Researcher: A tryptophan sits on a strand of our target, the head-tail adaptor protein from Alphaproteobacteria, at a site that also holds several arginines.

The target sequence is: MSGIAIGEMRERVTLQSPSRTPDGAGGAEVTWTSGATVWAKVEDRGGSERLAGERLAAGTKLRLTIRYRSGITTEMRVLWNARVLNIRAVGNPDGRKRFLVLDCEEET

The starting design, a 65-residue minibinder, is: PSYAEIERLYQEIYDKYKDSVLDDDILIKIAKDIGDVYKKTGNKELAIEKFDRFGLEEYLPKYLQ

The predicted pose of the binder on its target:
Amino acid sequence: MSGIAIGEMRERVTLQSPSRTPDGAGGAEVTWTSGATVWAKVEDRGGSERLAGERLAAGTKLRLTIRYRSGITTEMRVLWNARVLNIRAVGNPDGRKRFLVLDCEEET
Amino acid sequence: PSYAEIERLYQEIYDKYKDSVLDDDILIKIAKDIGDVYKKTGNKELAIEKFDRFGLEEYLPKYLQ
């Protein structure tokens, strides 16, 4: 990846973190807390092909590029235009604190 | 200065750098330019918004204090 220009990050996205409360039976209730809202480049990385009418389609794969920030993990998700995007991978391609690439899959 | 004139000054910064590939030198130049507009116009809340637009939150203590 050769880098990103600031003007390519045109979408507004909100980072969300899980909050887990034990339920007393060895499980946990998960709620989602909104954190920072940032500018992102959003790229469609291709969806899964599905039979017409099938409700079990895999989610849309999206690649987001954002300005570097610490603390982003694959336990988090992204809210974009009322769509929920689960973070599957977090990349820092050049190892420098300039930008991050988030490989996401849309929750259906 | 009016709010619209201040926004125009910040838009000039965006237009100047929007096609520049992110690197440390560019980020520092943008931060200095935002800080200069803040020094001339005094609207702290708007300056903070512009630091956020460029992902320069880490530069806030240096240029807004």

Modeller: Every structure and outcome here is computed rather than measured, so read each effect on binding as a prediction. Each mutant is compared with the parent sequence, meaning the best design so far.

Researcher: Does binding survive the binder mutation Lys62Glu intact?

Modeller: Yes, predicted binding is about the same. Neither side chain makes steady contact with the target from this loop position, which may be why reversing the charge matters so little. Binder Leu22 gains packing against target Arg67, but the parent sequence stays.

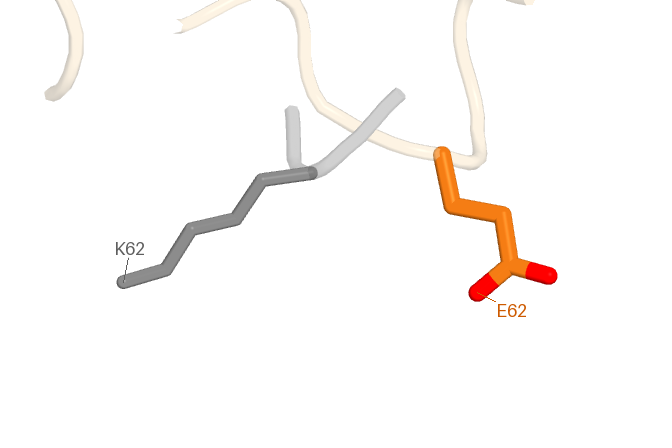
Lys62Glu, with the old binder laid onto the new pose, the old side chain gray and the new one orange; target residues, blue in close-ups, are too distant to appear. Throughout, dashed lines are the polar contacts of just the one model drawn; the text goes by what most predictions agree on, which may be fewer bonds.

Researcher: How does predicted affinity change with Gly55Trp?

Modeller: It falls sharply. The backbone of this loop glycine hydrogen-bonds to target Arg67, and the mutant cannot be placed reliably on the target. The loop may need glycine's small size or backbone freedom.

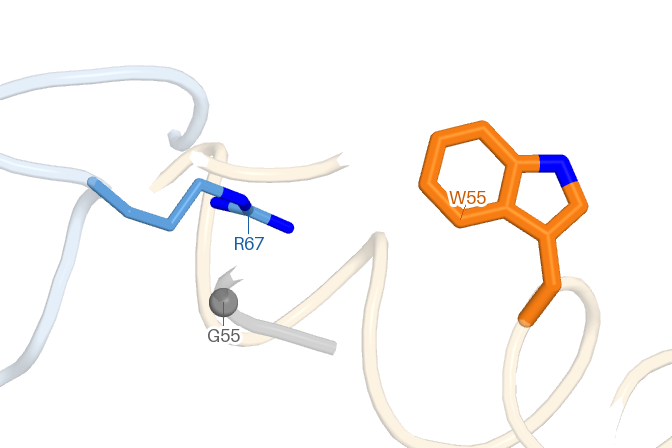
Gly55Trp laid onto the parent's pose, with target Arg67.

Researcher: Which direction does binding move with Leu22Glu?

Modeller: Steeply downward, in the prediction. From its loop, binder Leu22 nestles against target Ile4 and Ile6, while its backbone hydrogen-bonds to Ile4 and Arg98. The mutant has no dependable pose, plausibly because a carboxylate is costly to bury among hydrophobic side chains.

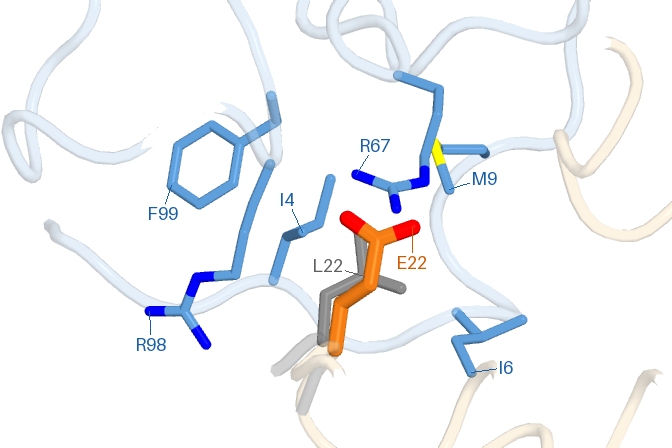
Leu22Glu with target Ile4, Ile6, Met9, Arg67, Arg98 and Phe99.

Researcher: True or false: Gly55Leu would outperform the parent sequence.

Modeller: False, it is predicted to underperform badly. Glycine's backbone bond to target Arg67 gives way to an uncertain binding arrangement. Even a side chain smaller than tryptophan seems to be too much here.

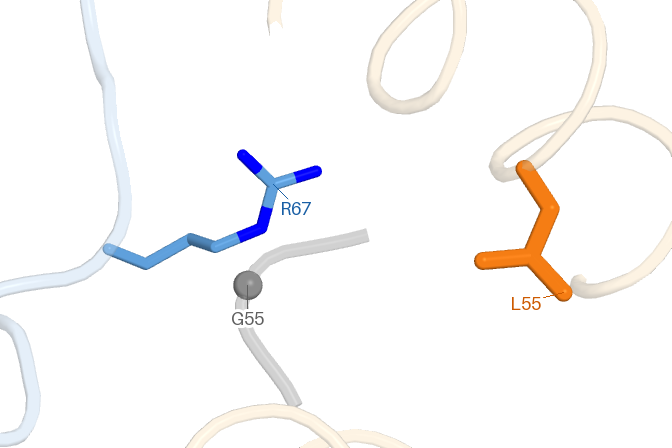
Gly55Leu laid onto the parent's pose, with target Arg67.

Researcher: In your opinion, does Asp52Tyr push affinity up or down?

Modeller: Down, as modelled. Asp52, on the binder's third helix, forms a salt bridge with target Arg12, whereas neutral tyrosine only grazes target Val38 and Arg69. Binder Arg53 also loses its hold on target Met9 and Trp39 and lies near Arg12, a like charge. These costs seem to outweigh a new bridge from binder Glu57 to target Arg69.

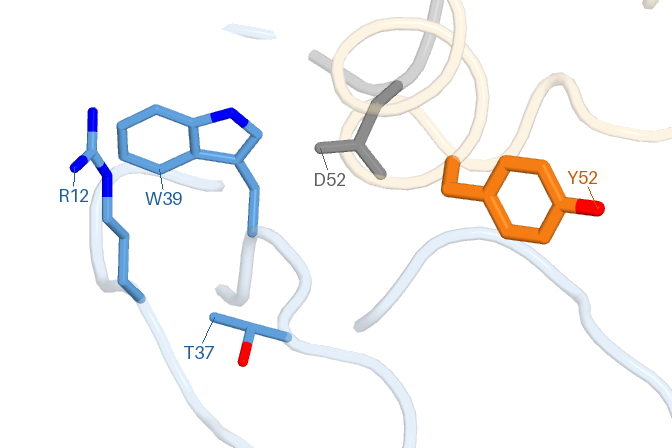
Asp52Tyr with target Arg12, Thr37 and Trp39.

Researcher: Would Asp19Leu help or hurt the interaction?

Modeller: Neither, really, by the prediction. Both residues merely brush target Ala5 from a loop. Binder Leu22 trades target Ile6 for Arg67 and Arg98, and the third helix loses its polar links to target Arg12 and Met9. The changes may offset one another, and the starting design remains the parent sequence.

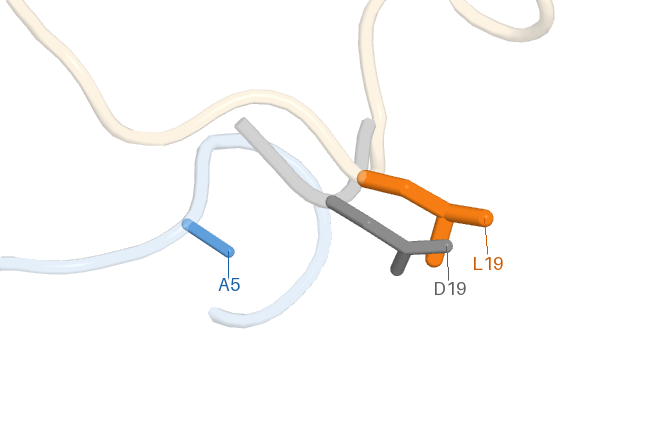
Asp19Leu with target Ala5.

Researcher: Does binding survive Val21Pro and Glu58Asp together?

Modeller: Yes, and it is predicted to improve, so both loop mutations enter the parent sequence. Valine rests against target Gly3, while proline lightly touches Ile4, Ala5 and Ile6. Binder residue 58 loses its faint contact with target Arg67. Meanwhile, binder Leu22 gains packing against target Met9, and binder Glu57 pairs with target Arg69. Proline may stiffen its loop usefully, but this mutant cannot separate the two mutations.

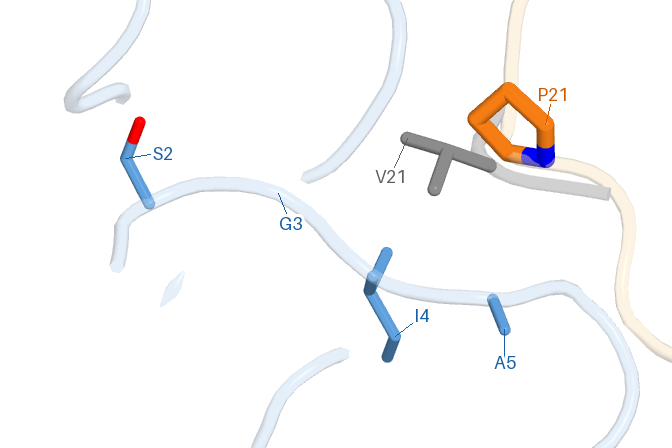
Val21Pro with target Ser2, Gly3, Ile4 and Ala5.

Researcher: Describe the change in predicted affinity from Glu57Arg.

Modeller: It rises greatly, and this becomes the parent sequence. Glutamate's salt bridge to target Arg69 disappears, and the arginine finds no steady partner on the target. Its loop neighbour, binder Asp58, takes over the bridge. That pairing may be better placed, though the contacts alone do not explain so large a gain.

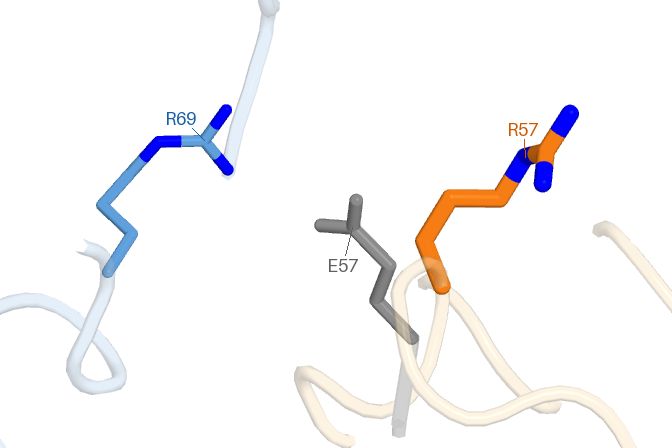
Glu57Arg with target Arg69.

Researcher: Which way does binding move with Lys18Arg plus Asp58Asn?

Modeller: Downward, in the prediction. Residue 18, on the binder's first helix, keeps its backbone hydrogen bond with target Gly7. Neutral Asn58 only skims target Arg69, where aspartate forms a salt bridge. The lost charge is a plausible cause, although Lys18Arg could contribute.

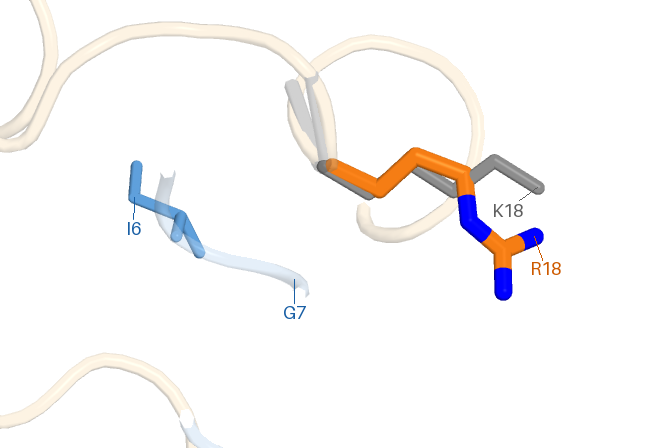
Lys18Arg with target Ile6 and Gly7.

Researcher: True or false: Tyr59Phe would bind better than the parent sequence.

Modeller: False, it is expected to bind less well. This loop tyrosine brushes target Arg67 and Tyr68, while phenylalanine, lacking the hydroxyl, brushes only Arg67. Such faint contacts do not really explain the loss.

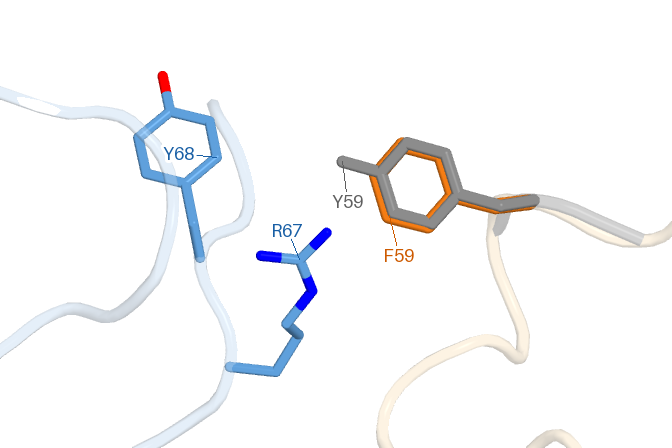
Tyr59Phe with target Arg67 and Tyr68.

Researcher: I'd welcome your view on whether Arg53Phe pushes affinity up or down.

Modeller: Far down, as computed. From the third helix, Arg53 lies against target Trp39 and hydrogen-bonds to the backbone of target Met9. Phenylalanine keeps the tryptophan contact, but its ring cannot make that bond. It seems to offer little in exchange, even though binder Tyr14 now meets target Gly7.

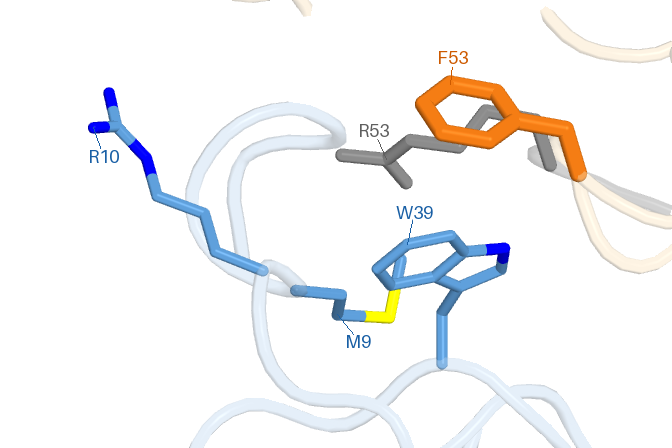
Arg53Phe with target Met9, Arg10 and Trp39.

Researcher: Would the reversion Pro21Val help or hurt?

Modeller: Hurt, according to the prediction. Valine returns to target Gly3, giving up proline's light touches on Ile4, Ala5 and Ile6. This isolates a benefit from proline, perhaps because its ring restrains the backbone beside binder Leu22.

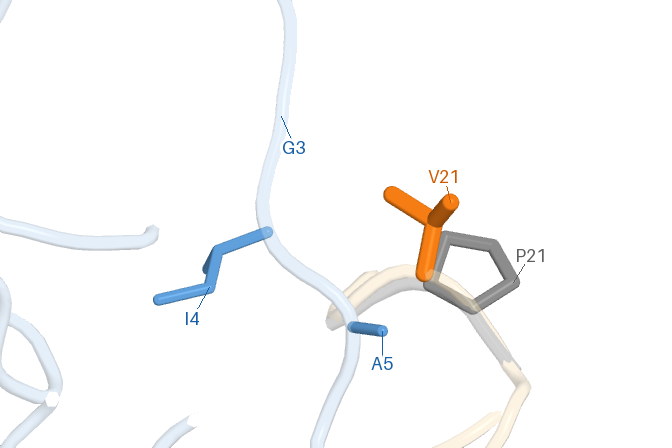
Pro21Val with target Gly3, Ile4 and Ala5.

Researcher: Does binding come through Lys18His and Asp58Tyr intact?

Modeller: No, predicted binding weakens severely. In the parent sequence, Lys18 bonds backbone to backbone with target Gly7, and Asp58 pairs with target Arg69. Tyrosine cannot supply that negative charge, but with two mutations and no trustworthy pose, the blame cannot be assigned.

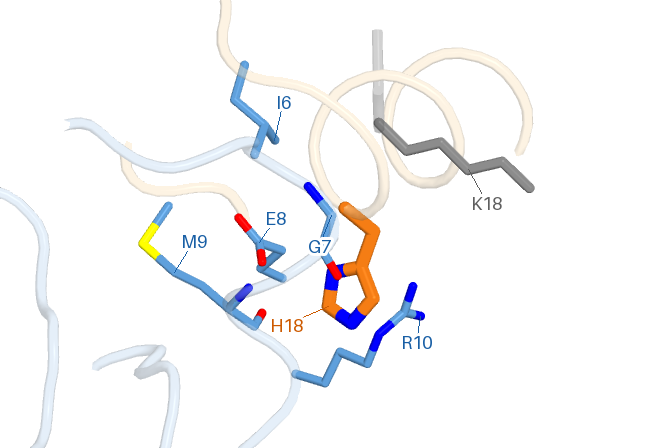
Lys18His laid onto the parent's pose, with target Ile6, Gly7, Glu8, Met9 and Arg10.

Researcher: What happens to predicted affinity with Pro21Val and Asp58Glu?

Modeller: It falls steeply. Valine again rests on target Gly3, and Glu58 scarcely meets target Arg69, so that salt bridge is lost. A new one between binder Asp24 and target Arg98 does not rescue the mutant. Since Pro21Val alone costs less, glutamate probably adds to the damage, its longer side chain perhaps misplacing the charge.

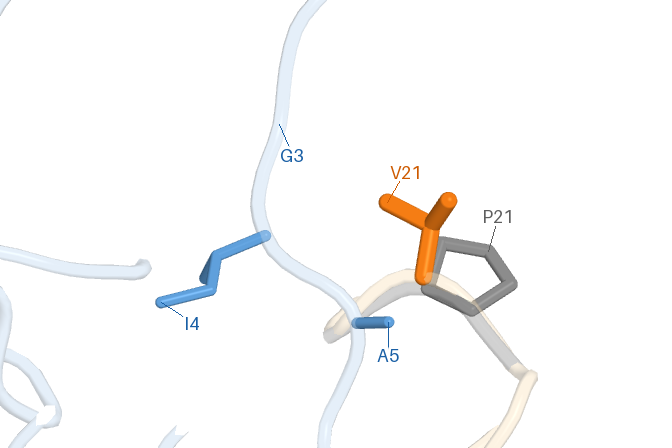
Pro21Val in the double mutant, with target Gly3, Ile4 and Ala5.

Researcher: In which direction does Gly55Glu move binding?

Modeller: Far downward, as modelled. Gly55 only grazes target Arg67 in this parent sequence. Glutamate presses against target Val38, Trp39 and Arg67 and hydrogen-bonds to the Trp39 backbone, but binder Asp58 loses its bridge to target Arg69. Added contacts need not mean a better design: as with tryptophan and leucine, a side chain here may distort the loop.

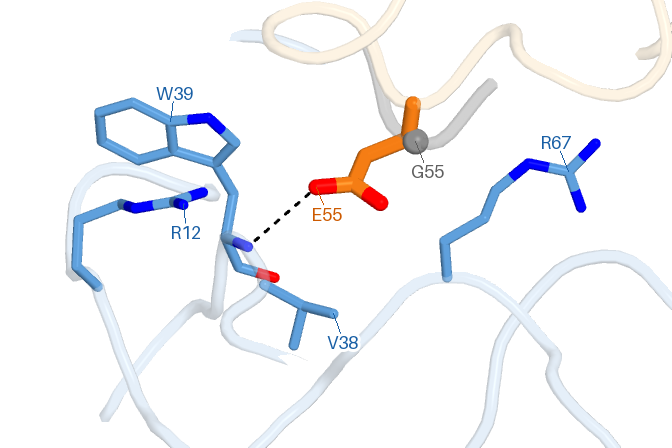
Gly55Glu with target Arg12, Val38, Trp39 and Arg67.

Researcher: True or false: Arg53Leu would outperform the parent sequence.

Modeller: True, it is predicted to bind better, and it becomes the parent sequence. Leucine gives up arginine's bond to target Met9 but fits against target Arg12, Thr37, Val38 and Trp39, making backbone-to-backbone hydrogen bonds with Thr37 and Trp39. Binder Tyr14 now bonds to the backbones of target Gly7 and Met9 and leans on Trp39.

The gain comes despite the loss of the salt bridges from binder Asp52 and Asp58, and of binder Phe54's contact with target Ile6. Hydrophobicity alone cannot explain it, given phenylalanine's result. Leucine's compact, branched shape probably lets the helix approach the target strand.

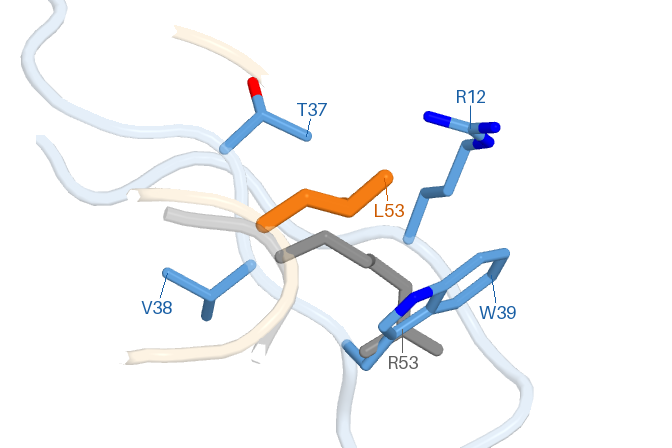
Arg53Leu, with the old binder laid onto the new pose, beside target Arg12, Thr37, Val38 and Trp39.

Researcher: Would you say Ser20Leu with Leu53Arg pushes affinity up or down?

Modeller: Down, in the prediction, so the parent sequence stays. Binder Ser20, in a loop, shares a backbone hydrogen bond with target Ile6, whereas leucine only brushes Ile4, Ala5 and Ile6. The pose shifts, and Arg53 trades leucine's close fit along the strand for its earlier contacts with target Met9 and Trp39. Binder Asp52 and Phe54 regain their old partners, but binder Tyr14 loses its bonds and packing. Undoing Arg53Leu probably contributes, while Ser20Leu's share is unresolved.

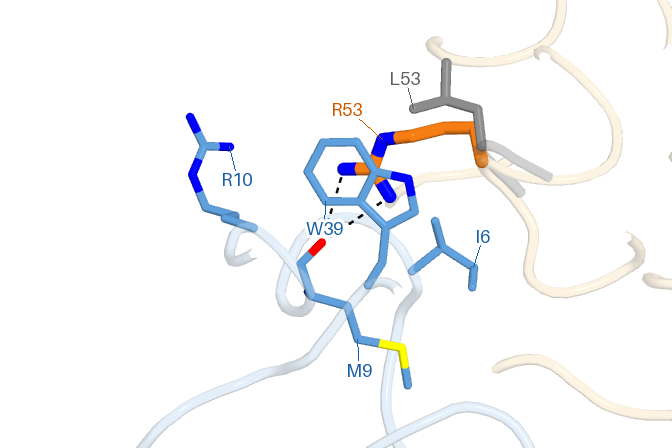
Leu53Arg, with the old binder laid onto the new pose, beside target Ile6, Met9, Arg10 and Trp39.

Researcher: Which design is best overall?

Modeller: The one carrying Val21Pro, Arg53Leu, Glu57Arg and Glu58Asp. It is predicted to bind far better than the start, and its interface is modelled with confidence.

Its sequence is: PSYAEIERLYQEIYDKYKDSPLDDDILIKIAKDIGDVYKKTGNKELAIEKFDLFGLRDYLPKYLQ

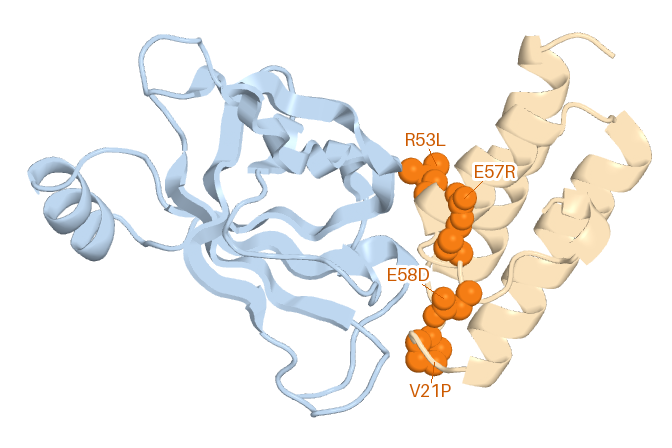
The whole final complex, with the target pale blue, the binder pale orange and the side chains that differ from the start as orange spheres.

Researcher: What does this target want from a binder?

Modeller: The predictions favor two leucine anchors supported by backbone hydrogen bonds. Binder Leu22 sits among target Ile4, Ile6, Met9, Arg67, Arg98 and Phe99, while the backbones of binder Lys18, Ser20 and Leu22 pair with target Gly7, Ile6 and Ile4. Binder Leu53 lies along the strand bearing target Trp39, and the binder's aromatic Tyr14 and Phe54 also meet that tryptophan.

In the binder's loops, they favor proline at 21, glycine at 55, arginine over glutamate at 57 and tyrosine over phenylalanine at 59. Aspartate seems preferable at 58, though it only ever changes alongside another residue and its salt bridge is absent from the final model.

They argue against a negative charge at binder position 22, tyrosine at 52, phenylalanine at 53 and larger residues at 55. For all the target's arginines, adding acidic residues is no shortcut: the predictions favor snug packing and well-placed backbone bonds, even at the cost of salt bridges.